# A nanobody against a DinB-like domain-containing protein

The target is a DinB-like domain-containing protein from Comamonadaceae: MPDPQGGGGHHNARMTERATFGITALRYAGAHIVEAMMGLVDAAHARWDVLPAPTRVNEVVDHLVEGDTVITLFPDEDGGWAPGPEVKVDVLAEGVETLALAEESPGRRLHDLPRF

The starting nanobody, numbered sequentially along its chain: QVQLQESGGGLVQAGGSLRLSCAASGTTVSSNAMGWYRQAPGKQREWVAGIKRSGETDYADFVKGRFTISRDNAKNTVFLQMNSLKPEDTAVYYCNRWRQFGEEPDGPWGKGTQVTVSS

Structure prediction before any mutation:
């Protein structure tokens, strides 16, 4: 690997902007979250830059570790989606990484997201 | 049949204000999330502002702090107060139902109301 990654390509204005993703649904295997329905959010227009698609939990975790923002989107009464709490990495026993919400409230907990 | 009639547009100098109105029939404004959209010549229609049934509002970044959406349920009407207008705001403005992070409605669309902002 000849790339001196600590060198000339470290920062530019484009690299300091963080992406925002949105999760609309979760898939479980038993009690464990295994995938999220995740898309790229265009926050400026309250719409998707990339429509939600199944995304493995480890990929969601990678985004969070790299500093991207991941929010939840819950079904609303109007047939759309309301932005919800941010997702964070949670660490279970023996170091297993999973997803949790930064804050929960009734009706807006992680397990309140639709399943797929 | 749902019908939407936009009004209140016109010619205004940059920095000026306009208030748009959207009178609805065949549907109840209070029973839907409602939004404003705009389309400039040669561009795709884009969302501008929305108001949910709860009254919660949201705005596209390019209008935040300048535009305010509201509604009068008794008049079955949605409004868009537009302040600090810029030439870039020149477009035909439309109202319709709105689903946050949802698909833009296929229709019906009104004729819209032209807003022209001169420098």
């Amino acid at each position: 690997m000849p790339d001196p990654q600590g060198g000339g390509g470290h920062h530019n204005a484009r690299m300091t902007e963080r992406a925002t993703f949105g999760i609309t649904a979760l898939r479980y295997a038993g009690a464990h979250i295994v995938e999220a329905m995740m898309g790229l959010v265009d926050a400026a227009h309250a719409r998707w830059d990339v429509l939600p698609a199944p995304t493995r939990v480890n990929e969601v975790v990678d985004h969070l570790v790299e500093g991207d923002t991941v929010i939840t989107l819950f079904p609303d009464e109007d047939g759309g989606w309301a932005p919800g709490p941010e997702v964070k990495v949670d660490v279970l026993a023996e170091g297993v990484e999973t997803l949790a919400l930064a804050e929960e409230s009734p009706g807006r907990r992680l397990h309140d997201l639709p399943r797929f | 049949q749902v019908q939407l009639q936009e009004s209140g547009g016109g010619l205004v100098q940059a920095g000026g204000s306009l208030r748009l109105s959207c009178a609805a029939s065949g549907t109840t404004v209070s029973s839907n999330a409602m939004g404003w959209y705009r389309q400039a010549p040669g561009k795709q229609r884009e969302w501008v502002a929305g108001i949910k049934r709860s009254g919660e509002t949201d705005y596209a970044d390019f209008v935040k702090g300048r535009f305010t959406i509201s509604r009068d349920n008794a008049k079955n009407t949605v409004f868009l107060q537009m302040n600090s207008l810029k030439p870039e705001d020149t477009a035909v403005y439309y109202c319709n139902r709105w689903r946050q992070f949802g698909e833009e409605p296929d229709g019906p669309w009104g004729k819209g109301t032209q807003v022209t902002v001169s420098s």

All structures and changes in binding described here are computed predictions, and none has been checked by measurement.

## CDR1, CDR2 and the acidic loop

With the starting nanobody as the reference, candidate 1 changes asparagine 32 to threonine and arginine 53 to aspartate, which is predicted to be severely damaging. In the reference, CDR1's Asn32 only grazes target Asp78, while CDR2's Arg53 forms a salt bridge with it and hydrogen-bonds to the backbone of target Glu77. The candidate has no reliable pose. Placing an aspartate beside this acidic loop plausibly turns attraction into repulsion.

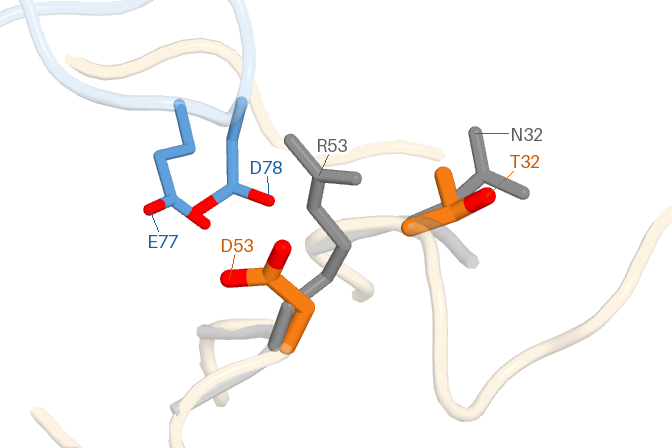
Arginine 53 to aspartate and asparagine 32 to threonine, laid onto the reference pose near target Glu77 and Asp78, with old side chains gray, new ones orange and target residues blue. In every panel, a dashed line is a polar contact in that particular model; the text goes by what most predictions agree on, which may be fewer bonds.

Candidate 2, arginine 53 to lysine with arginine 99 to histidine, is expected to reduce affinity. In CDR3, His99 preserves the arginine's hydrogen bond to the target's Asp78 backbone and its packing on Gly79. Lys53 keeps the salt bridge but loses the bond to Glu77, and binder Lys52 loses its salt bridge with target Asp76. Conserving charge does not necessarily conserve the surrounding network.

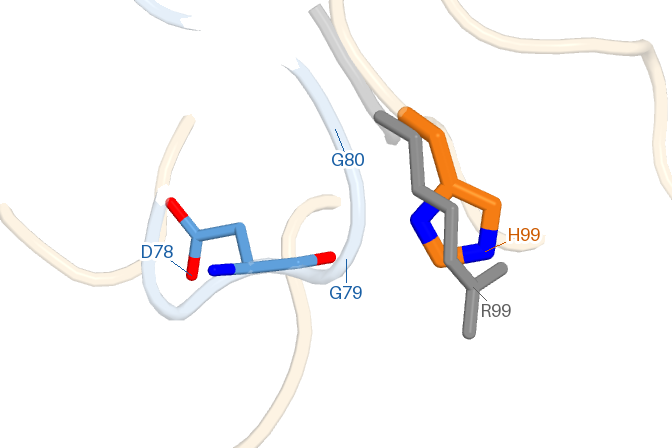
Arginine 99 to histidine, beside target Asp78, Gly79 and Gly80.

Changing arginine 53 to valine and arginine 99 to leucine, in candidate 3, is expected to hurt badly. No dependable complex emerges. Both arginines donate hydrogen bonds to the target's loop, which neither hydrocarbon side chain can do.

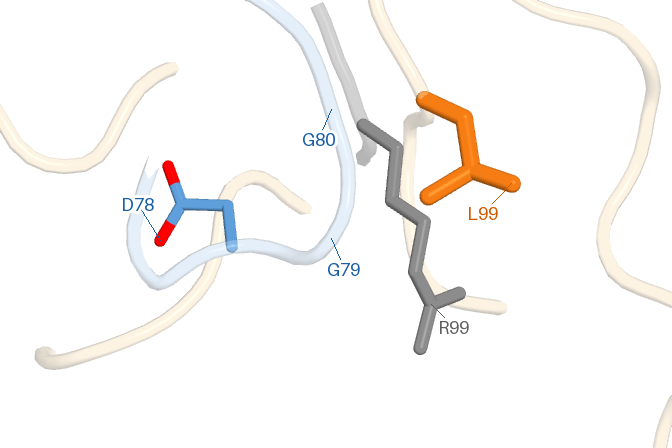
Arginine 99 to leucine, beside target Asp78, Gly79 and Gly80.

Candidate 4 takes asparagine 32 to arginine and alanine 33 to leucine, and is predicted to be damaging. Arg32 gains a salt bridge with target Asp78, but Leu33 only skims the residue on which alanine packed. The binder also loses Lys52's salt bridge and Arg53's packing and hydrogen bond. The added bulk may crowd CDR2 away from its partners.

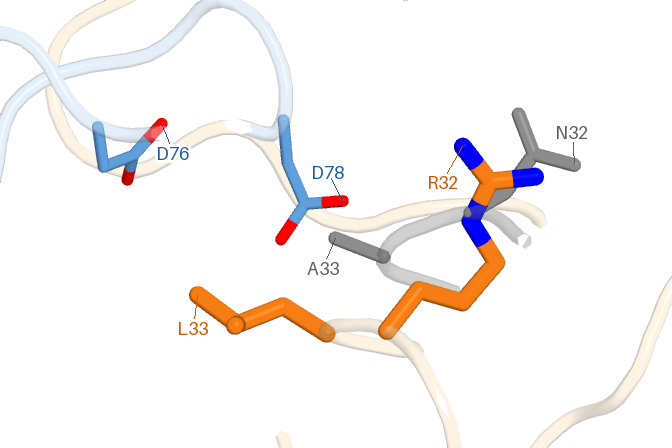
Alanine 33 to leucine and asparagine 32 to arginine, near target Asp76 and Asp78.

For candidate 5, asparagine 32 to phenylalanine with tyrosine 59 to threonine, the expectation is a large loss of affinity. Its placement on the target is uncertain. The binder's Asn32 makes only marginal contact and CDR2's Tyr59 makes no consistent contact, so the interface does not explain this result.

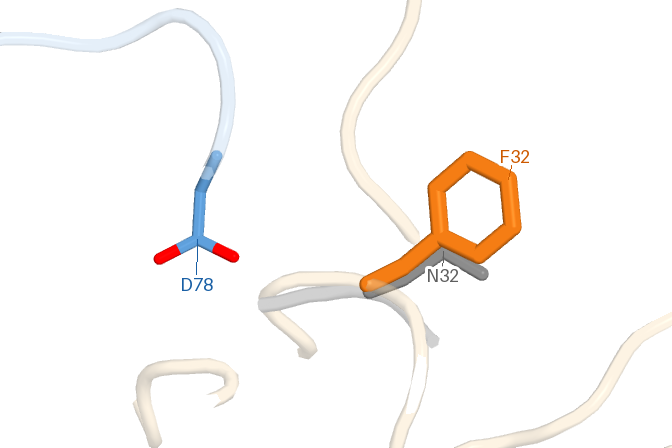
Asparagine 32 to phenylalanine, laid onto the reference pose near target Asp78.

## CDR3 along the glycine stretch

Candidate 6 combines alanine 33 to glycine with arginine 99 to proline and is predicted to be highly damaging. Gly33 gives up the packing on target Asp78, and Pro99, unable to donate a hydrogen bond, merely brushes target residues 78 to 80. The binder shifts. Its Arg97 now bonds to the Asp78 backbone and Arg53 pairs with target Asp76, but Lys52 loses that partner and framework Trp47 leaves target His45 and Ala46.

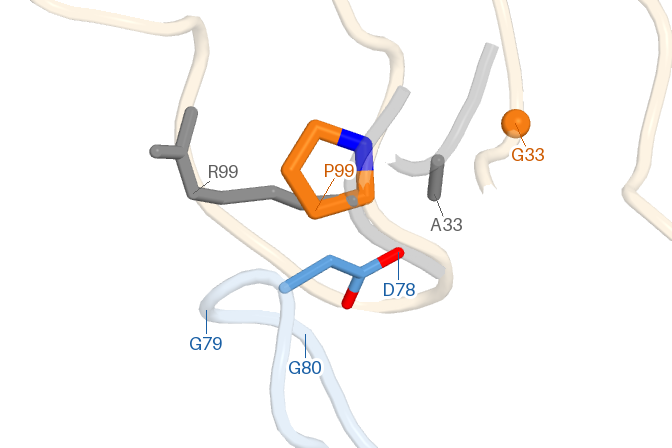
Arginine 99 to proline and alanine 33 to glycine, beside target Asp78, Gly79 and Gly80.

Asparagine 32 to isoleucine with arginine 99 to proline, candidate 7, is expected to hurt. Ile32 packs on target Asp78, but the pose moves again, and the binder's Ala33 and Trp47 lose their packing. Since two different partner edits give similar displacements, the proline is their likely source.

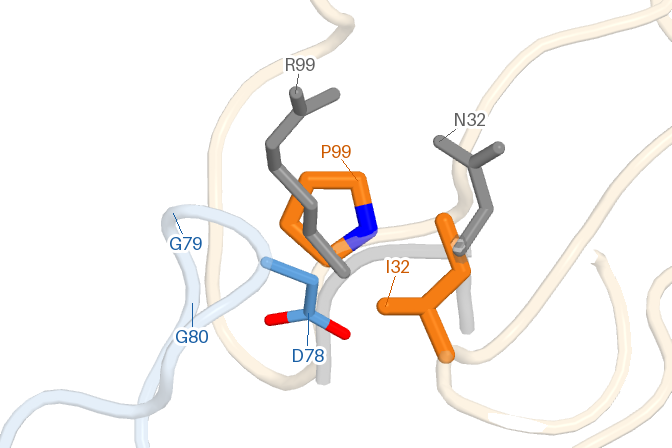
Arginine 99 to proline and asparagine 32 to isoleucine, beside target Asp78, Gly79 and Gly80.

In candidate 8, arginine 99 to asparagine and glutamine 100 to serine are expected to reduce affinity sharply. No convincing pose is found. Binder Gln100 pairs with target Trp81 backbone to backbone, which serine could also do in principle, so the cause is unclear.

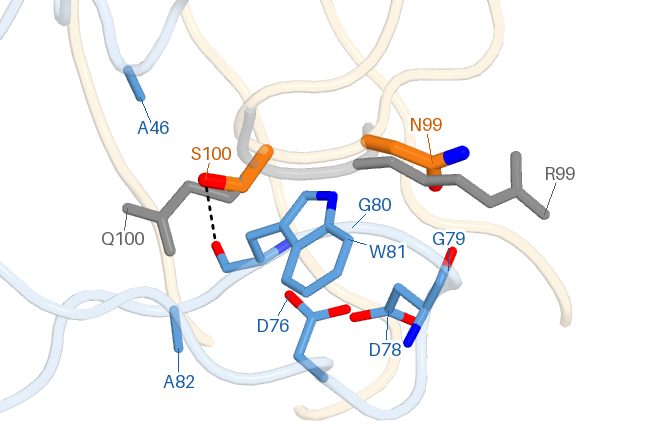
Glutamine 100 to serine and arginine 99 to asparagine, near target Ala46, Asp76, Asp78 and Trp81.

Candidate 9 changes arginine 53 to serine and arginine 99 to proline, a pair predicted to be very damaging. The complex cannot be placed reliably. Both arginines' contacts with the acidic loop are at stake, but because proline already accompanies poor outcomes, this says little about the serine.

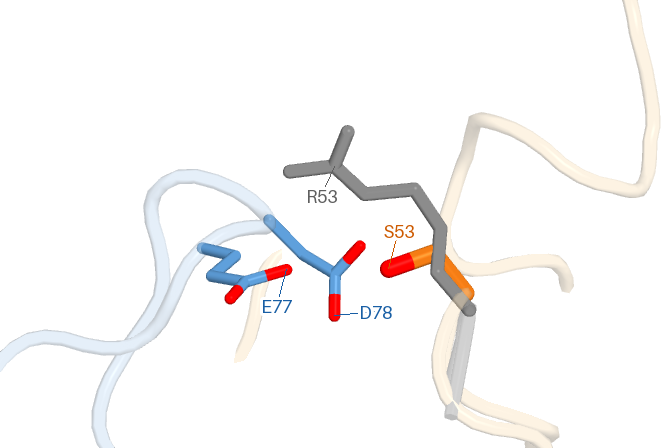
Arginine 53 to serine, laid onto the reference pose near target Glu77 and Asp78.

## CDR2 and CDR3 around target Asp78

Arginine 53 to tyrosine and tyrosine 59 to arginine make candidate 10, which is expected to hurt greatly. It yields no trustworthy pose. Tyr53 cannot form the salt bridge with target Asp78, and the edit at binder position 59 may disturb the nanobody itself, but the effects cannot be separated.

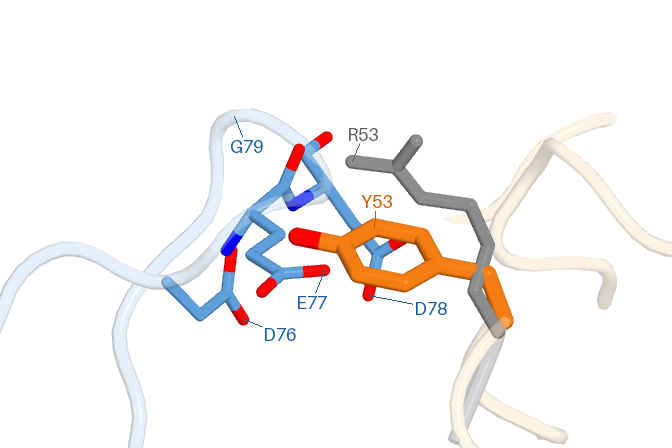
Arginine 53 to tyrosine, laid onto the reference pose near target Asp76, Glu77, Asp78 and Gly79.

Candidate 11 changes aspartate 58 to isoleucine and arginine 99 to threonine, and is predicted to be advantageous. Thr99 gives up the hydrogen bond but packs on target Asp78 and Gly79, while the backbone of binder Arg53 gains a bond to Asp78. CDR2's Asp58 only grazed target Ala46, and Ile58 has no lasting contact. Removing a negative charge may suit this acidic target, although neither edit is tested alone. This candidate becomes the reference.

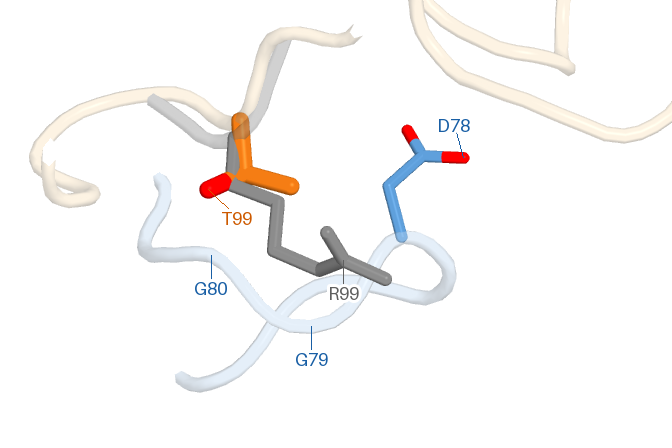
Arginine 99 to threonine, beside target Asp78, Gly79 and Gly80.

Candidate 12, arginine 53 to tyrosine with glutamine 100 to glutamate, is expected to reduce affinity. Tyr53 packs on the target's loop and retains the bond to the Glu77 backbone, but the salt bridge and backbone bond to Asp78 disappear. Glu100 still pairs with target Trp81, yet brings a negative charge close to target Asp76. Both edits probably worsen the electrostatics.

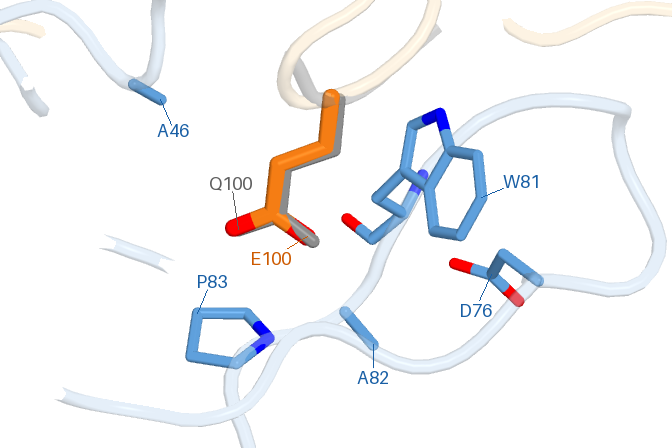
Glutamine 100 to glutamate, near target Ala46, Asp76, Trp81, Ala82 and Pro83.

Threonine 99 to valine with glutamine 100 to arginine, in candidate 13, is predicted to be severely damaging. No clear binding mode results. Valine keeps threonine's shape without its hydroxyl, and arginine might seem a good partner for target Asp76. The reference's contacts do not reveal which edit is responsible.

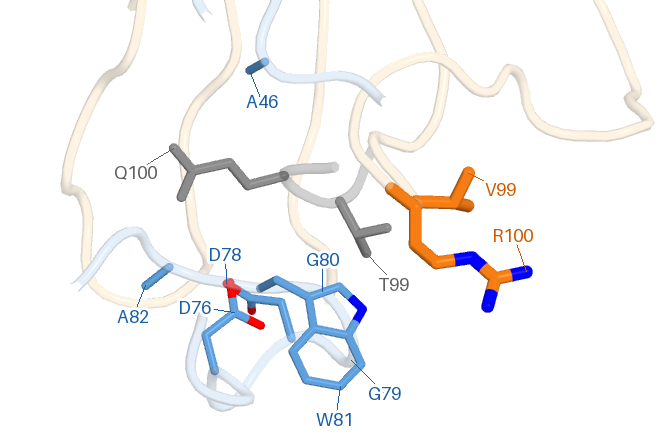
Glutamine 100 to arginine and threonine 99 to valine, laid onto the reference pose near target Asp76, Asp78, Gly79 and Trp81.

Candidate 14 takes arginine 53 to serine and threonine 99 to serine, and is expected to help. Ser53 loses the salt bridge and the bond to target Glu77, but hydrogen-bonds to Asp78 through both side chain and backbone. Ser99 touches the target only lightly. Binder Gln100 gains contacts with target His45 and Ala46, binder Trp47 moves from His45 to target Arg47, and framework Asp61 releases target Ala44.

A small hydrogen-bond donor can evidently stand in for arginine at binder position 53. Candidate 9 had the same serine with different residues at 58 and 99, so context matters. Both serines pass into the new reference.

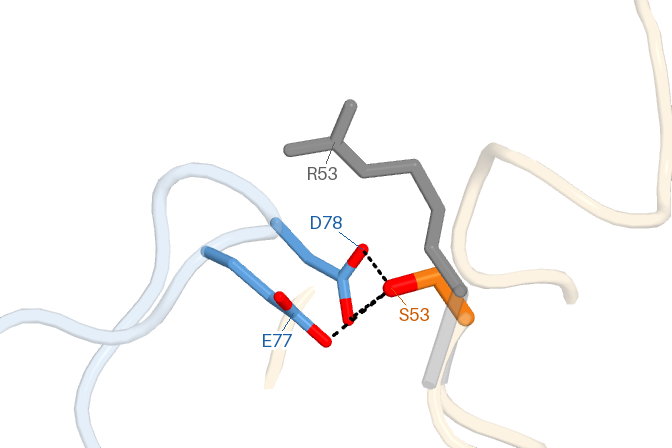
Arginine 53 to serine, beside target Glu77 and Asp78.

## CDR3 and the hydrophobic pocket

In candidate 15, serine 53 to glycine and phenylalanine 101 to serine are expected to reduce affinity drastically. The binder has no credible pose. In the reference, its Phe101 packs among target Val41, His45, Ala46, Arg47, Trp48, Leu73 and Trp81, with backbone hydrogen bonds to Ala46 and Trp48. Serine would leave this pocket largely empty, while Gly53 removes the hydroxyl that bonds to target Asp78.

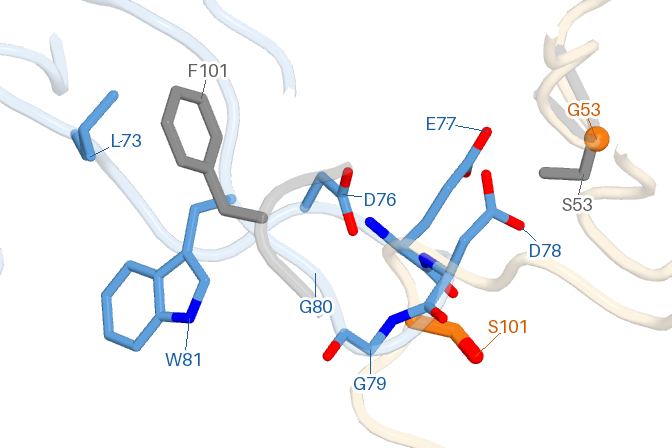
Phenylalanine 101 to serine and serine 53 to glycine, laid onto the reference pose near target Leu73, Asp76, Asp78 and Trp81.

Candidate 16, serine 99 to arginine with phenylalanine 101 to tyrosine, is expected to enhance affinity. Tyr101 keeps the backbone bonds and most of the packing, trading target His45 for Pro83. Arg99 packs on target Gly79. Binder Ser54 gains a hydrogen bond to target Glu77, and the framework's Trp47 and Asp61 return to target His45 and Ala44, though Gln100 gives up its recent contacts. The gain may reflect better seating overall, and the two edits are carried forward together as the reference.

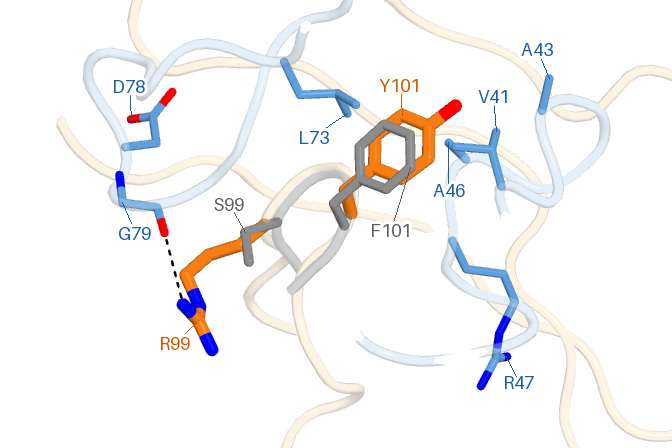
Phenylalanine 101 to tyrosine and serine 99 to arginine, near target Val41, Ala46, Arg47, Leu73, Asp78 and Gly79.

Changing serine 54 to arginine and tyrosine 101 to glutamate, candidate 17, is predicted to be extremely damaging. The modelled pose is unreliable. Glutamate would put a charge in the hydrophobic pocket in place of a ring, and Arg54 replaces the serine that bonds to target Glu77.

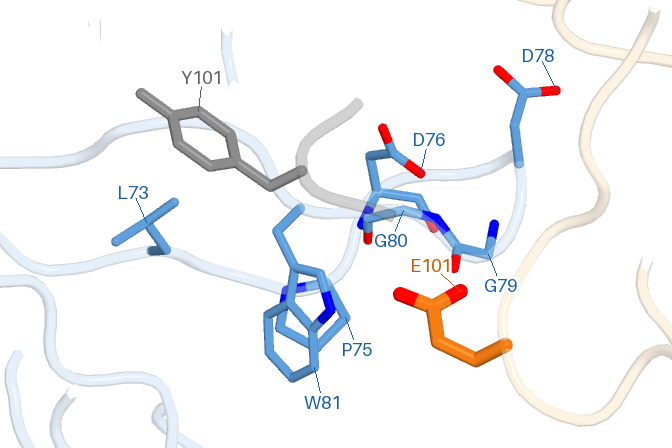
Tyrosine 101 to glutamate, laid onto the reference pose near target Leu73, Pro75, Asp76 and Trp81.

Candidate 18 changes glutamine 100 to phenylalanine and tyrosine 101 to phenylalanine, and is expected to hurt substantially. The backbone bonds survive. Phe100 packs on target Ala46, Ala82 and Pro83 instead of Trp81, and Phe101 lacks tyrosine's packing on target Trp48. Because earlier references accommodate Phe101, position 100 is the likelier cause, though these modest contact changes do not explain so large a loss.

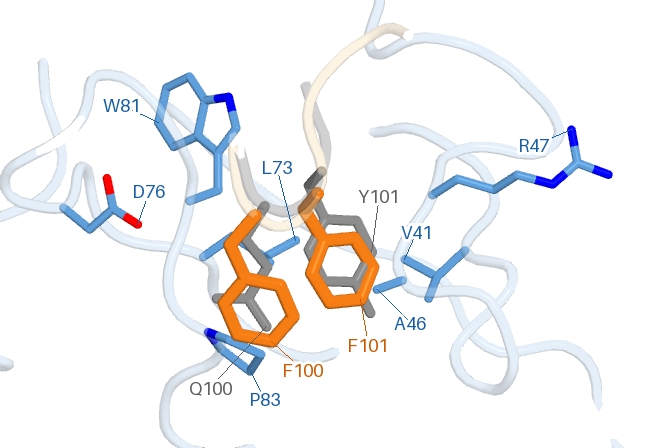
Tyrosine 101 to phenylalanine and glutamine 100 to phenylalanine, near target Val41, Ala46, Leu73, Trp81 and Pro83.

## The whole interface

The best design is candidate 16: QVQLQESGGGLVQAGGSLRLSCAASGTTVSSNAMGWYRQAPGKQREWVAGIKSSGETIYADFVKGRFTISRDNAKNTVFLQMNSLKPEDTAVYYCNRWRQYGEEPDGPWGKGTQVTVSS

Its net edits are arginine 53 to serine, aspartate 58 to isoleucine and phenylalanine 101 to tyrosine. It has a confidently modelled interface and is predicted to bind far better than the starting nanobody.

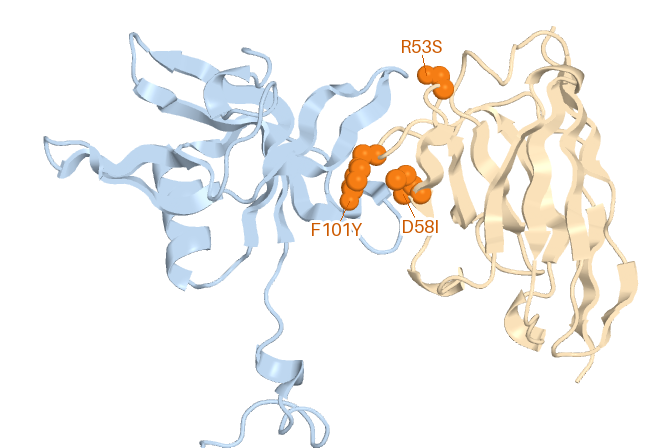
The final complex, with the target pale blue, the binder pale orange and side chains that differ from the start as orange spheres.

The predictions favor an aromatic ring at binder position 101, filling the pocket around target Val41, Trp48, Leu73 and Trp81, with the CDR3 backbone bonded to target Ala46, Trp48 and Trp81. Glutamine is preferred at 100, where every replacement belongs to a poorer candidate. At 99, arginine, threonine and serine each appear in improved designs.

Around the acidic loop, they favor hydrogen-bond donors: binder Lys52 for target Asp76, Ser53 for Asp78 and Ser54 for Glu77, with a small Ala33 alongside. The framework's Trp47, Asp61 and Phe62 support the interface at target Ala44, His45 and Ala46.

On the binder, they disfavor acidic side chains at 53, 100 and 101, proline or hydrocarbon side chains at 99, added bulk in CDR1, replacement of Tyr59 and loss of the ring at 101. Since every candidate carries paired edits, each of these preferences remains an inference.